Q: The target is a GyrI-like domain-containing protein from Bacillaceae.

Target sequence: MTRIIKPDIHVVGVEVKAPFTAVYMSDTIKPRLWEEISKRSHEIKHQRKQASFIGVALSKNRIYHYIAGIEVTKPVQIPERMVGITLPAREYASYTHEGGGTRENTDQTYFYVLDKLRSQGLDHDPDAYSMEVHADLRTNKFTVCIPLRDE

Starting minibinder: MTEEEVVREFLKELKRWAKSKGLDLDNASEDQLYKAAKAFLEERKEEYGPLTLTEKVLKEDIKFYLNN

In silico complex, binder last:
């Protein structure tokens, strides 16, 4: 786990907004969103060269909000039933899952990293999106980025 | 993904889970459906990690799923 400052990150993708407990169904919900992005990725304009597939998540006000998307240089000309979001430049705690284990998913990795942060006297920012970054959706390798509380 | 689709996915997964436990939800009372949904979500909590579920949050979320 490392601390890293990232620039503004723009993502275009498909979203879900659901009750907070829907996070417990993420192994059903997320694959459907990623399947749609895989079929519709050609519709997304301004993708970065070798763009990462980025899932962004926020649980706030009893709503679980998740977007499965692709990194873009600017979030414009957004396809039907897609959304754009800009994550502002800020500090994250970054942890890379190197693969293995079919039961270790992005949510389990998120909670593991969050627990480690708290054991070190740190915490996530509850008002900011976390990220799940995939260079290749076909592998079980991904990076979780947890937004750190500013103070 | 729409709210209707989320509800359908929840009910599909709940039914699959119930079948694996030997439960028949087709003839379940409203109270039995609530208890099954609660047990399903609590089992998923153990698998996914420690989220704090208050009774209020659990009740309201289950009503969202079962009333759609």
């Amino acid at each position: 786990m490392t601390r890293i400052i990232k620039p503004d990150i723009h993502v275009v993708g498909v979203e879900v907004k659901a009750p907070f407990t829907a996070v417990y169904m993420s192994d059903t919900i997320k694959p459907r969103l990623w399947e749609e992005i895989s079929k519709r990725s050609h519709e997304i304009k301004h993708q970065r060269k070798q763009a990462s597939f980025i899932g962004v998540a926020l649980s706030k006000n009893r709503i679980y909000h998740y977007i499965a998307g692709i990194e873009v240089t600017k979030p414009v000309q957004i396809p039907e039933r897609m959304v754009g979001i800009t994550l502002p430049a800020r500090e994250y705690a970054s942890y890379t899952h190197e693969g293995g284990g079919t039961r270790e998913n992005t949510d389990q990795t998120y909670f593991y990293v969050l627990d480690k942060l708290r054991s070190q006297g740190l915490d996530h920012d509850p008002d900011a999106y976390s990220m799940e970054v995939h260079a290749d959706l076909r592998t079980n390798k991904f990076t979780v980025c947890i937004p750190l509380r500013d103070e | 993904m729409t709210e209707e689709e989320v509800v359908r996915e929840f009910l599909k997964e709940l039914k699959r889970w119930a079948k694996s436990k030997g439960l028949d939800l087709d003839n379940a009372s409203e109270d039995q459906l609530y208890k099954a949904a609660k047990a399903f979500l609590e089992e998923r909590k153990e698998e996914y990690g420690p989220l704090t579920l208050t009774e209020k949050v659990l009740k309201e979320d289950i009503k969202f799923y079962l009333n759609n």

All structures and outcomes here are computed predictions about the interface, not measurements.

What does Glu13→Leu do in the binder's first helix, where the glutamate only grazes the target's Thr28?

A: Predicted affinity is higher, and this variant becomes the best design so far. Leu13 rests against the target's Met25, so the gain probably comes from replacing a little-used charge with a hydrophobic contact.

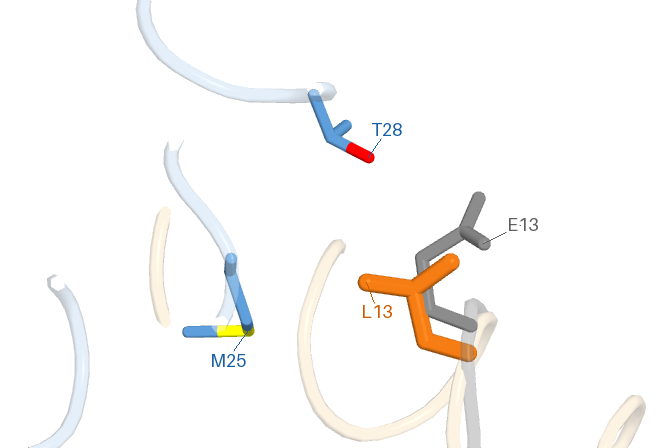
Glu13→Leu near the target's Met25 and Thr28, with the old side chain gray, the new one orange and target residues blue. Here and below, any dashes link polar atoms that lie close in one sampled model; only those that persist from model to model count as bonds in the text.

Q: Asp61, in the binder's third helix, touches the target's Pro19, hydrogen-bonds to Thr21 and its backbone, and forms a salt bridge with Arg62. What about Asp61→Leu?

A: It is predicted to diminish binding sharply and is dropped. The binder can no longer be placed reliably. Leucine's side chain offers neither hydrogen bonds nor charge, which this polar site seems to need.

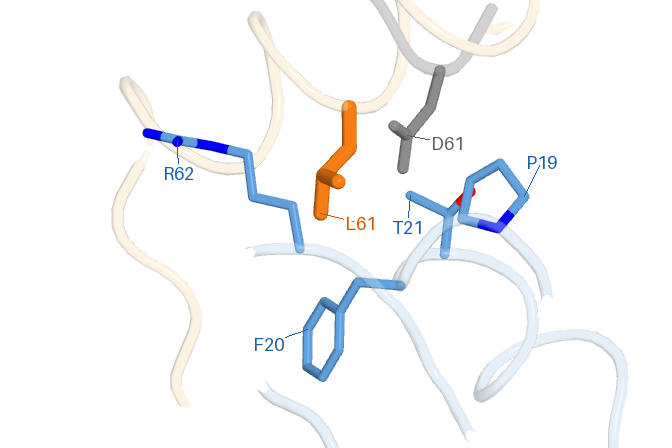
Asp61→Leu with the target's Pro19, Phe20, Thr21 and Arg62.

Q: And Met1→Ala with Asp61→Val? The binder's Met1 lies against the target's Val16, Ile29 and Arg32, with a backbone hydrogen bond to Glu15.

A: This is a far poorer predicted binder, also discarded, and its position on the target is uncertain. Valine removes the same polar group as leucine did, which could be explanation enough. The cost of shortening Met1 remains unknown.

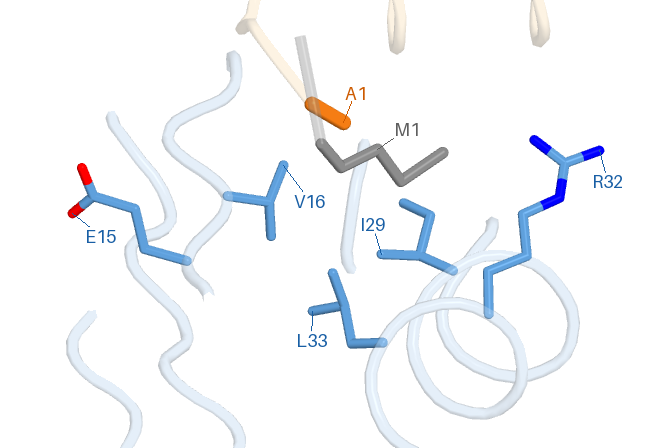
Met1→Ala with the target's Glu15, Val16, Ile29, Arg32 and Leu33.

Q: In the binder's second helix, Arg44 leans on the target's Tyr24, hydrogen-bonds to its backbone and pairs with Asp27. How does Arg44→Asn fare?

A: The edit is computed to be strongly unfavorable and is not kept. No dependable arrangement of the complex emerges. Asparagine is short and neutral, so it probably cannot span the tyrosine or replace the salt bridge.

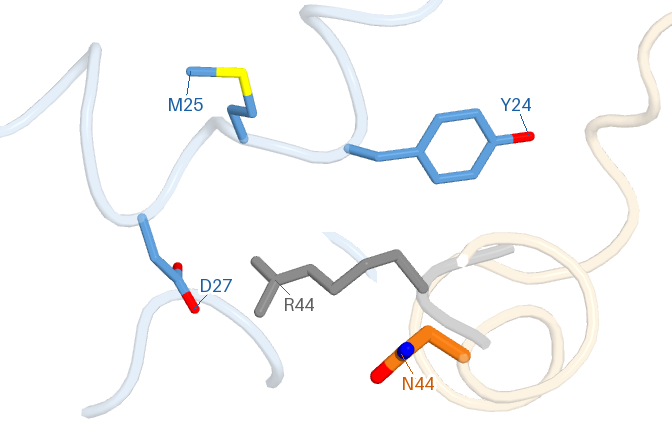
Arg44→Asn with the target's Tyr24, Met25 and Asp27.

Q: The binder's Lys45 also touches the target's Tyr24. What happens with Lys45→Val?

A: It is predicted to be harmless but no improvement, so lysine stays. Valine still meets that tyrosine, suggesting that the contact needs hydrocarbon more than charge.

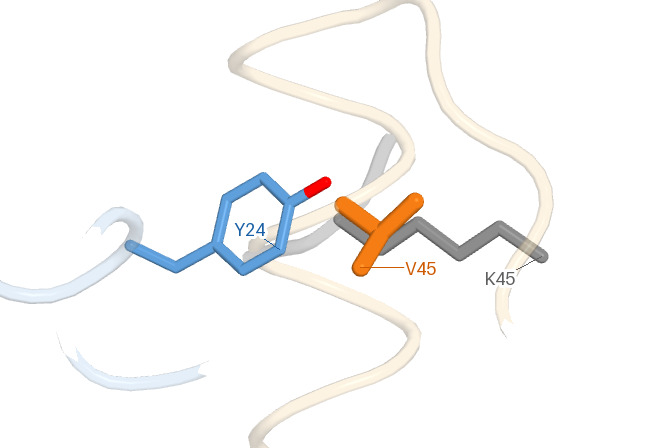
Lys45→Val beside the target's Tyr24.

Q: What of Glu60→Ala with Tyr65→His, in the third helix? Glu60 forms a salt bridge with the target's Arg62. Tyr65 touches the target's Pro19 and Met25 and hydrogen-bonds to Thr21 and the Ala22 backbone.

A: Predicted affinity is much lower, and both edits are left behind. The modelled complex is too uncertain to read contacts from. Alanine cannot pair with arginine, and histidine lacks tyrosine's reach, so either edit or both could be responsible.

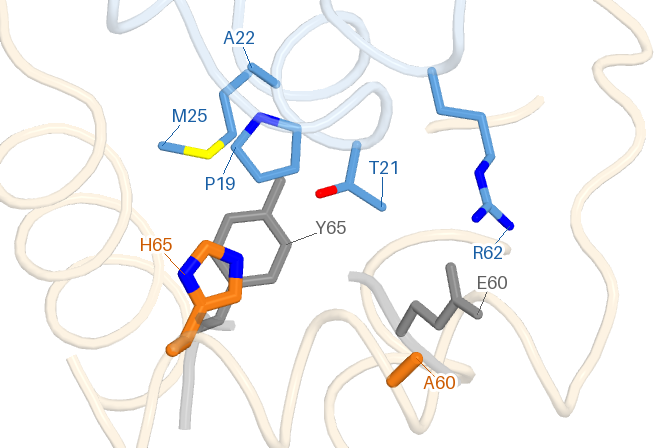
Tyr65→His and Glu60→Ala with the target's Pro19, Thr21, Ala22, Met25 and Arg62.

Q: Leu53, in the loop between the binder's second and third helices, contacts the target's Phe20 and Tyr24, while the binder's Phe64 covers the target's Pro19. What about Leu53→Phe with Phe64→Leu?

A: Predicted affinity is essentially unchanged, and neither is adopted. Phe53 keeps both partners and adds the target's Thr21, and Leu64 still covers the proline. Both sites appear to accept another hydrophobic shape, though opposite effects could be cancelling.

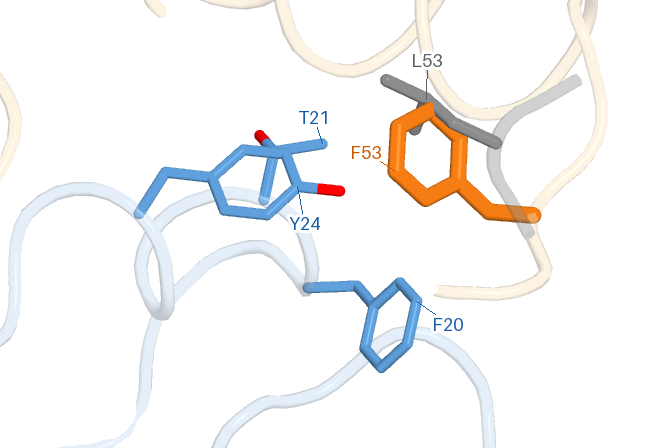
Leu53→Phe with the target's Phe20, Thr21 and Tyr24.

Q: How about Glu9→Ile with Lys45→Arg? Glu9, in the first helix, touches the target's Thr28 and forms a salt bridge with Arg32, while Lys45 lies against the target's Tyr24.

A: The pair is predicted to boost binding and joins the best design so far. Ile9 nestles against the target's Thr28 and Arg32, and Arg45 keeps the tyrosine contact. The salt bridges from the binder's Glu9 and Glu5 to that arginine both disappear. Nonpolar contact may be worth more here than exposed charge pairs, but neither edit can be credited alone.

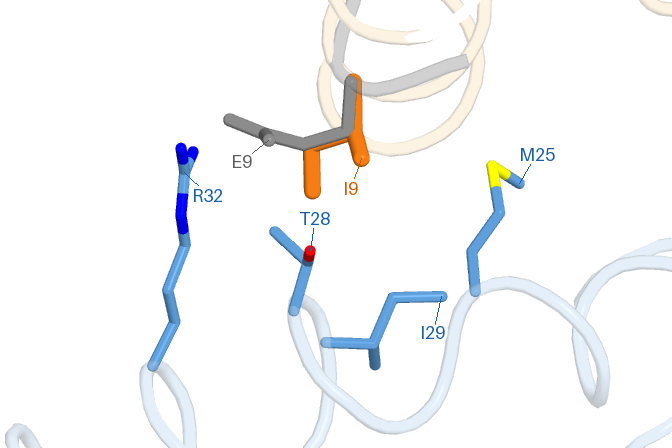
Glu9→Ile with the target's Met25, Thr28, Ile29 and Arg32.

Q: Val57, in the binder's third helix, sits against the target's Arg62. What does Val57→Gln do?

A: It is computed to be neutral, and valine stays. Glutamine keeps the contact, while the binder's Asp61 loses its salt bridge to that arginine. This hints that Asp61 matters more for its hydrogen bonds.

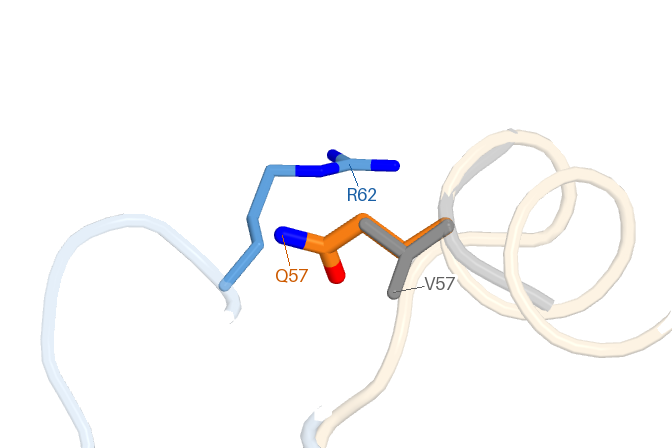
Val57→Gln beside the target's Arg62.

Q: And Leu51→Phe with Leu53→Ala, in the binder's loop? Leu51 touches the target's Phe20, Tyr24 and Phe111, and Leu53 now touches its Phe20, Thr21 and Tyr24.

A: This variant is a better predicted binder, and both edits carry forward. Phe51 settles among the target's Phe20, Tyr110 and Phe111, while Ala53 still meets Phe20. Both new residues hydrogen-bond through their backbones to the target's Tyr24, and the binder's Pro50 gains contact with the target's Phe111. A larger ring beside a smaller neighbor plausibly seats the loop better on this aromatic patch.

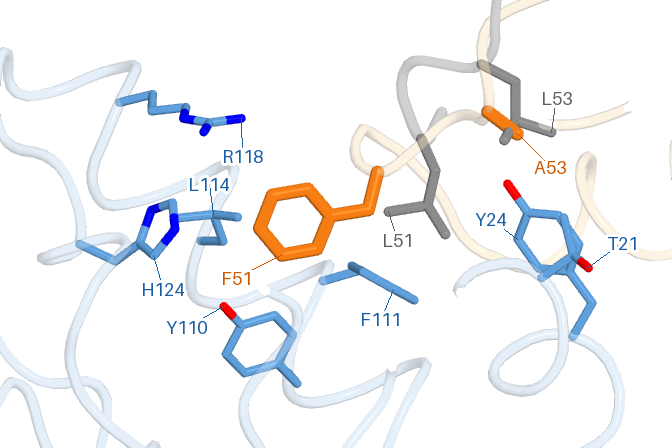
Leu51→Phe and Leu53→Ala with the target's Thr21, Tyr24, Tyr110, Phe111, Leu114, Arg118 and His124.

Q: What about Glu3→Asn with Thr52→Pro? Glu3, in the first helix, just brushes the target's Lys17, and Thr52, in the loop, skims its Phe20 and Tyr24.

A: Together they are predicted to be helpful, giving a new best design so far. Both positions remain marginal contacts, but the binder's Arg44 and Ala53 now rest against the target's Tyr24. Proline may stiffen the loop in a useful shape, though its effect is not separated from the asparagine's.

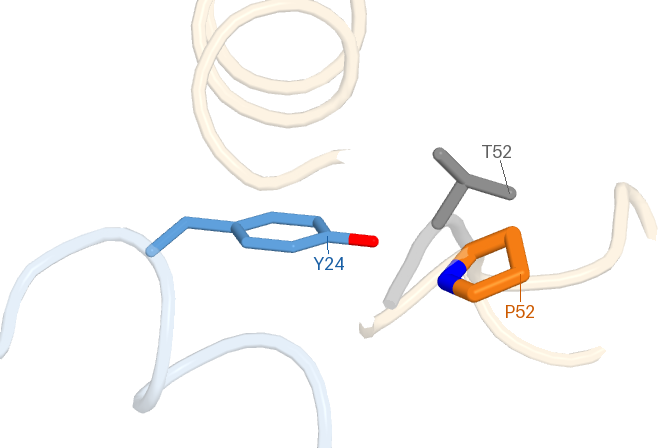
Thr52→Pro near the target's Tyr24.

Q: Val57 now touches the target's Phe20 as well as Arg62, while the binder's Lys63, in the same helix, has no lasting partner on the target. What comes of Val57→Gln with Lys63→Leu?

A: Predicted affinity hardly moves, and the pair is set aside. Gln57 only grazes those target residues, and Leu63 finds no partner. Valine's contacts seem to contribute little.

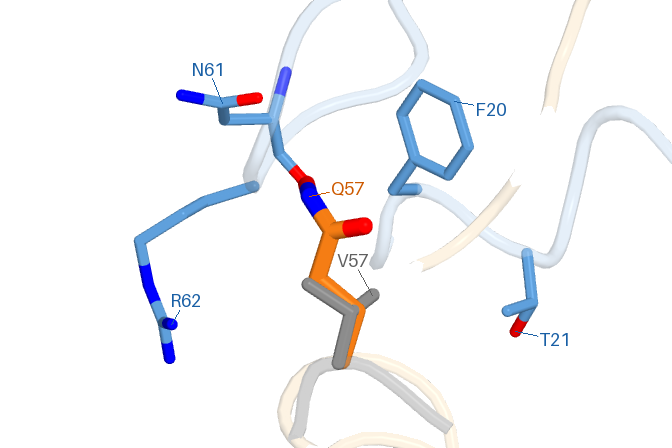
Val57→Gln with the target's Phe20, Thr21, Asn61 and Arg62.

Q: And Lys63→Leu alone?

A: That too is computed to be neutral and is not retained. Neither side chain steadily engages the target, which probably explains the indifference.

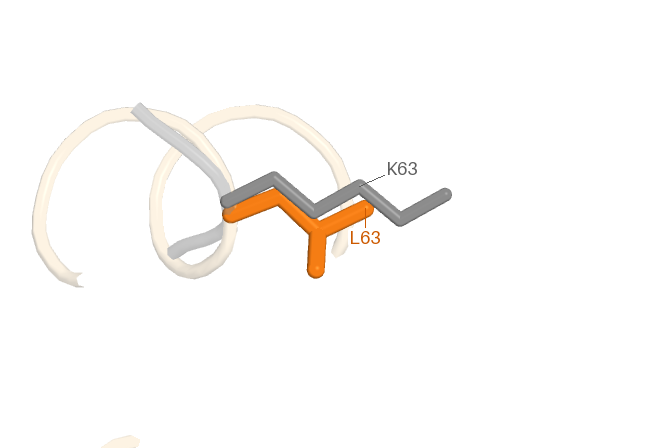
Lys63→Leu, with no target residue near enough to draw.

Q: The binder's Arg45 touches the target's Tyr24. Its Ala53 touches the target's Phe20 and Tyr24, with a backbone hydrogen bond to the latter. What about Arg45→Asn with Ala53→Ser?

A: The combination is predicted to be very harmful and is rejected. The binder adopts a different placement, where neither new residue holds contact with the target. Small polar groups may suit this aromatic surface poorly, since everything tolerated at these positions offers nonpolar contact. Which edit matters more is unresolved.

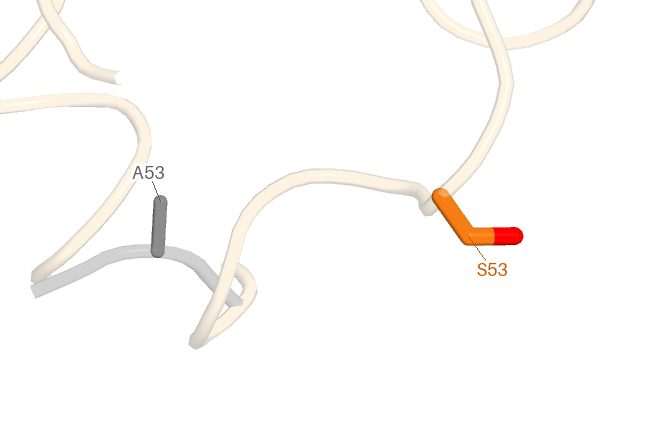
Ala53→Ser, with no target residue near enough to draw.

Q: Thr2, just before the binder's first helix, lightly touches the target's Arg81. What does Thr2→Val do?

A: Predicted affinity stays about level, so threonine remains. Valine has no consistent target contact, and the binder's Glu5 regains its salt bridge with the target's Arg32. Neither interaction appears decisive.

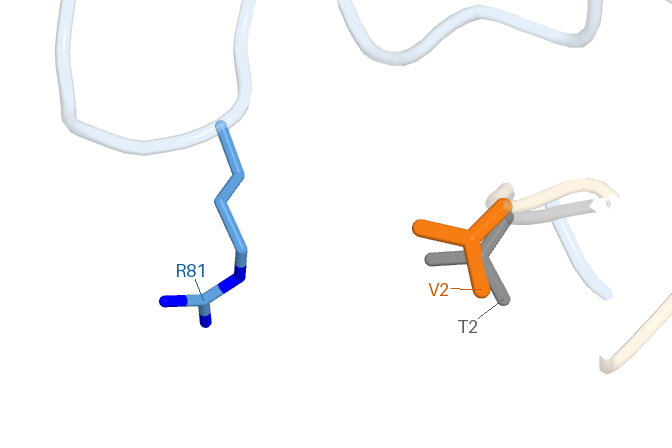
Thr2→Val near the target's Arg81.

Q: How do Tyr48→Leu and Pro50→Ala fare in the binder's loop? Tyr48 touches the target's Tyr24, Asp107 and Phe111 and hydrogen-bonds to Ser26. Pro50 lies against the target's Phe111 and Leu114.

A: They are predicted to be harmless, without a gain, and are not kept. Leu48 retains only the target's Tyr24, while Ala50 meets its Tyr24 and Phe111. The binder's Phe51 trades the target's Val23 and Tyr110 for Leu114, and the binder's Leu41 reaches the target's Tyr24. This repacking may offset the losses.

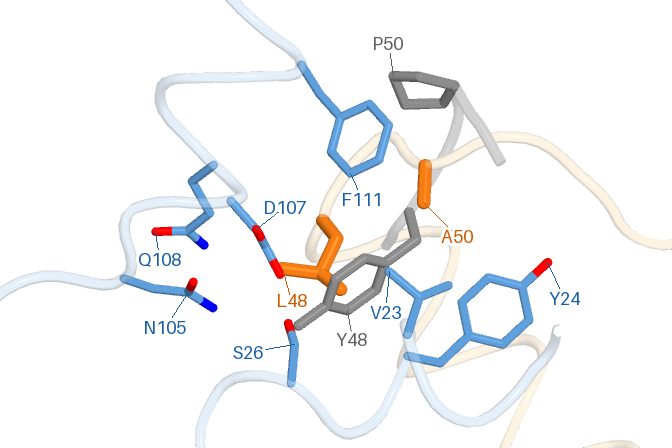
Tyr48→Leu and Pro50→Ala with the target's Val23, Tyr24, Ser26, Asn105, Asp107, Gln108 and Phe111.

Q: Which design is best overall?

A: The one carrying Glu3→Asn, Glu9→Ile, Glu13→Leu, Lys45→Arg, Leu51→Phe, Thr52→Pro and Leu53→Ala. Its predicted affinity is far higher than the starting design's, and its interface is modelled with confidence.

Final sequence: MTNEEVVRIFLKLLKRWAKSKGLDLDNASEDQLYKAAKAFLEERREEYGPFPATEKVLKEDIKFYLNN

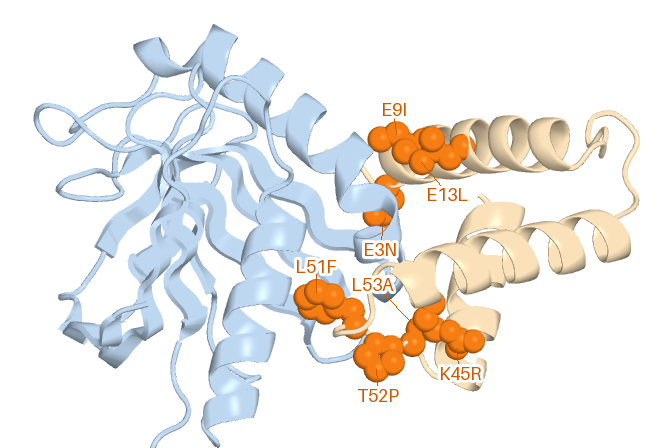
The final complex, with the target pale blue, the binder pale orange and side chains that differ from the start as orange spheres.

Q: What does this target want from a binder?

A: The predictions favor polar anchors surrounded by hydrophobic contact. The clearest anchors are the binder's Asp61, hydrogen-bonding to the target's Thr21 and nearby backbone, and its Arg44, reaching across the target's Tyr24 to Asp27. The binder's Glu60 and Tyr65 are worth keeping too, on joint evidence.

They also favor leucine at binder position 13 against the target's Met25. With support only from paired edits, they favor Ile9 beside the target's Thr28 and Arg32, and a Phe51, Pro52, Ala53 loop against the target's Phe20, Tyr24, Tyr110 and Phe111. Binder positions 2, 57 and 63 appear permissive.

The changes to avoid, by these predictions, are a hydrophobic residue at binder position 61, a short neutral one at 44, and small polar residues at 45 and 53 together.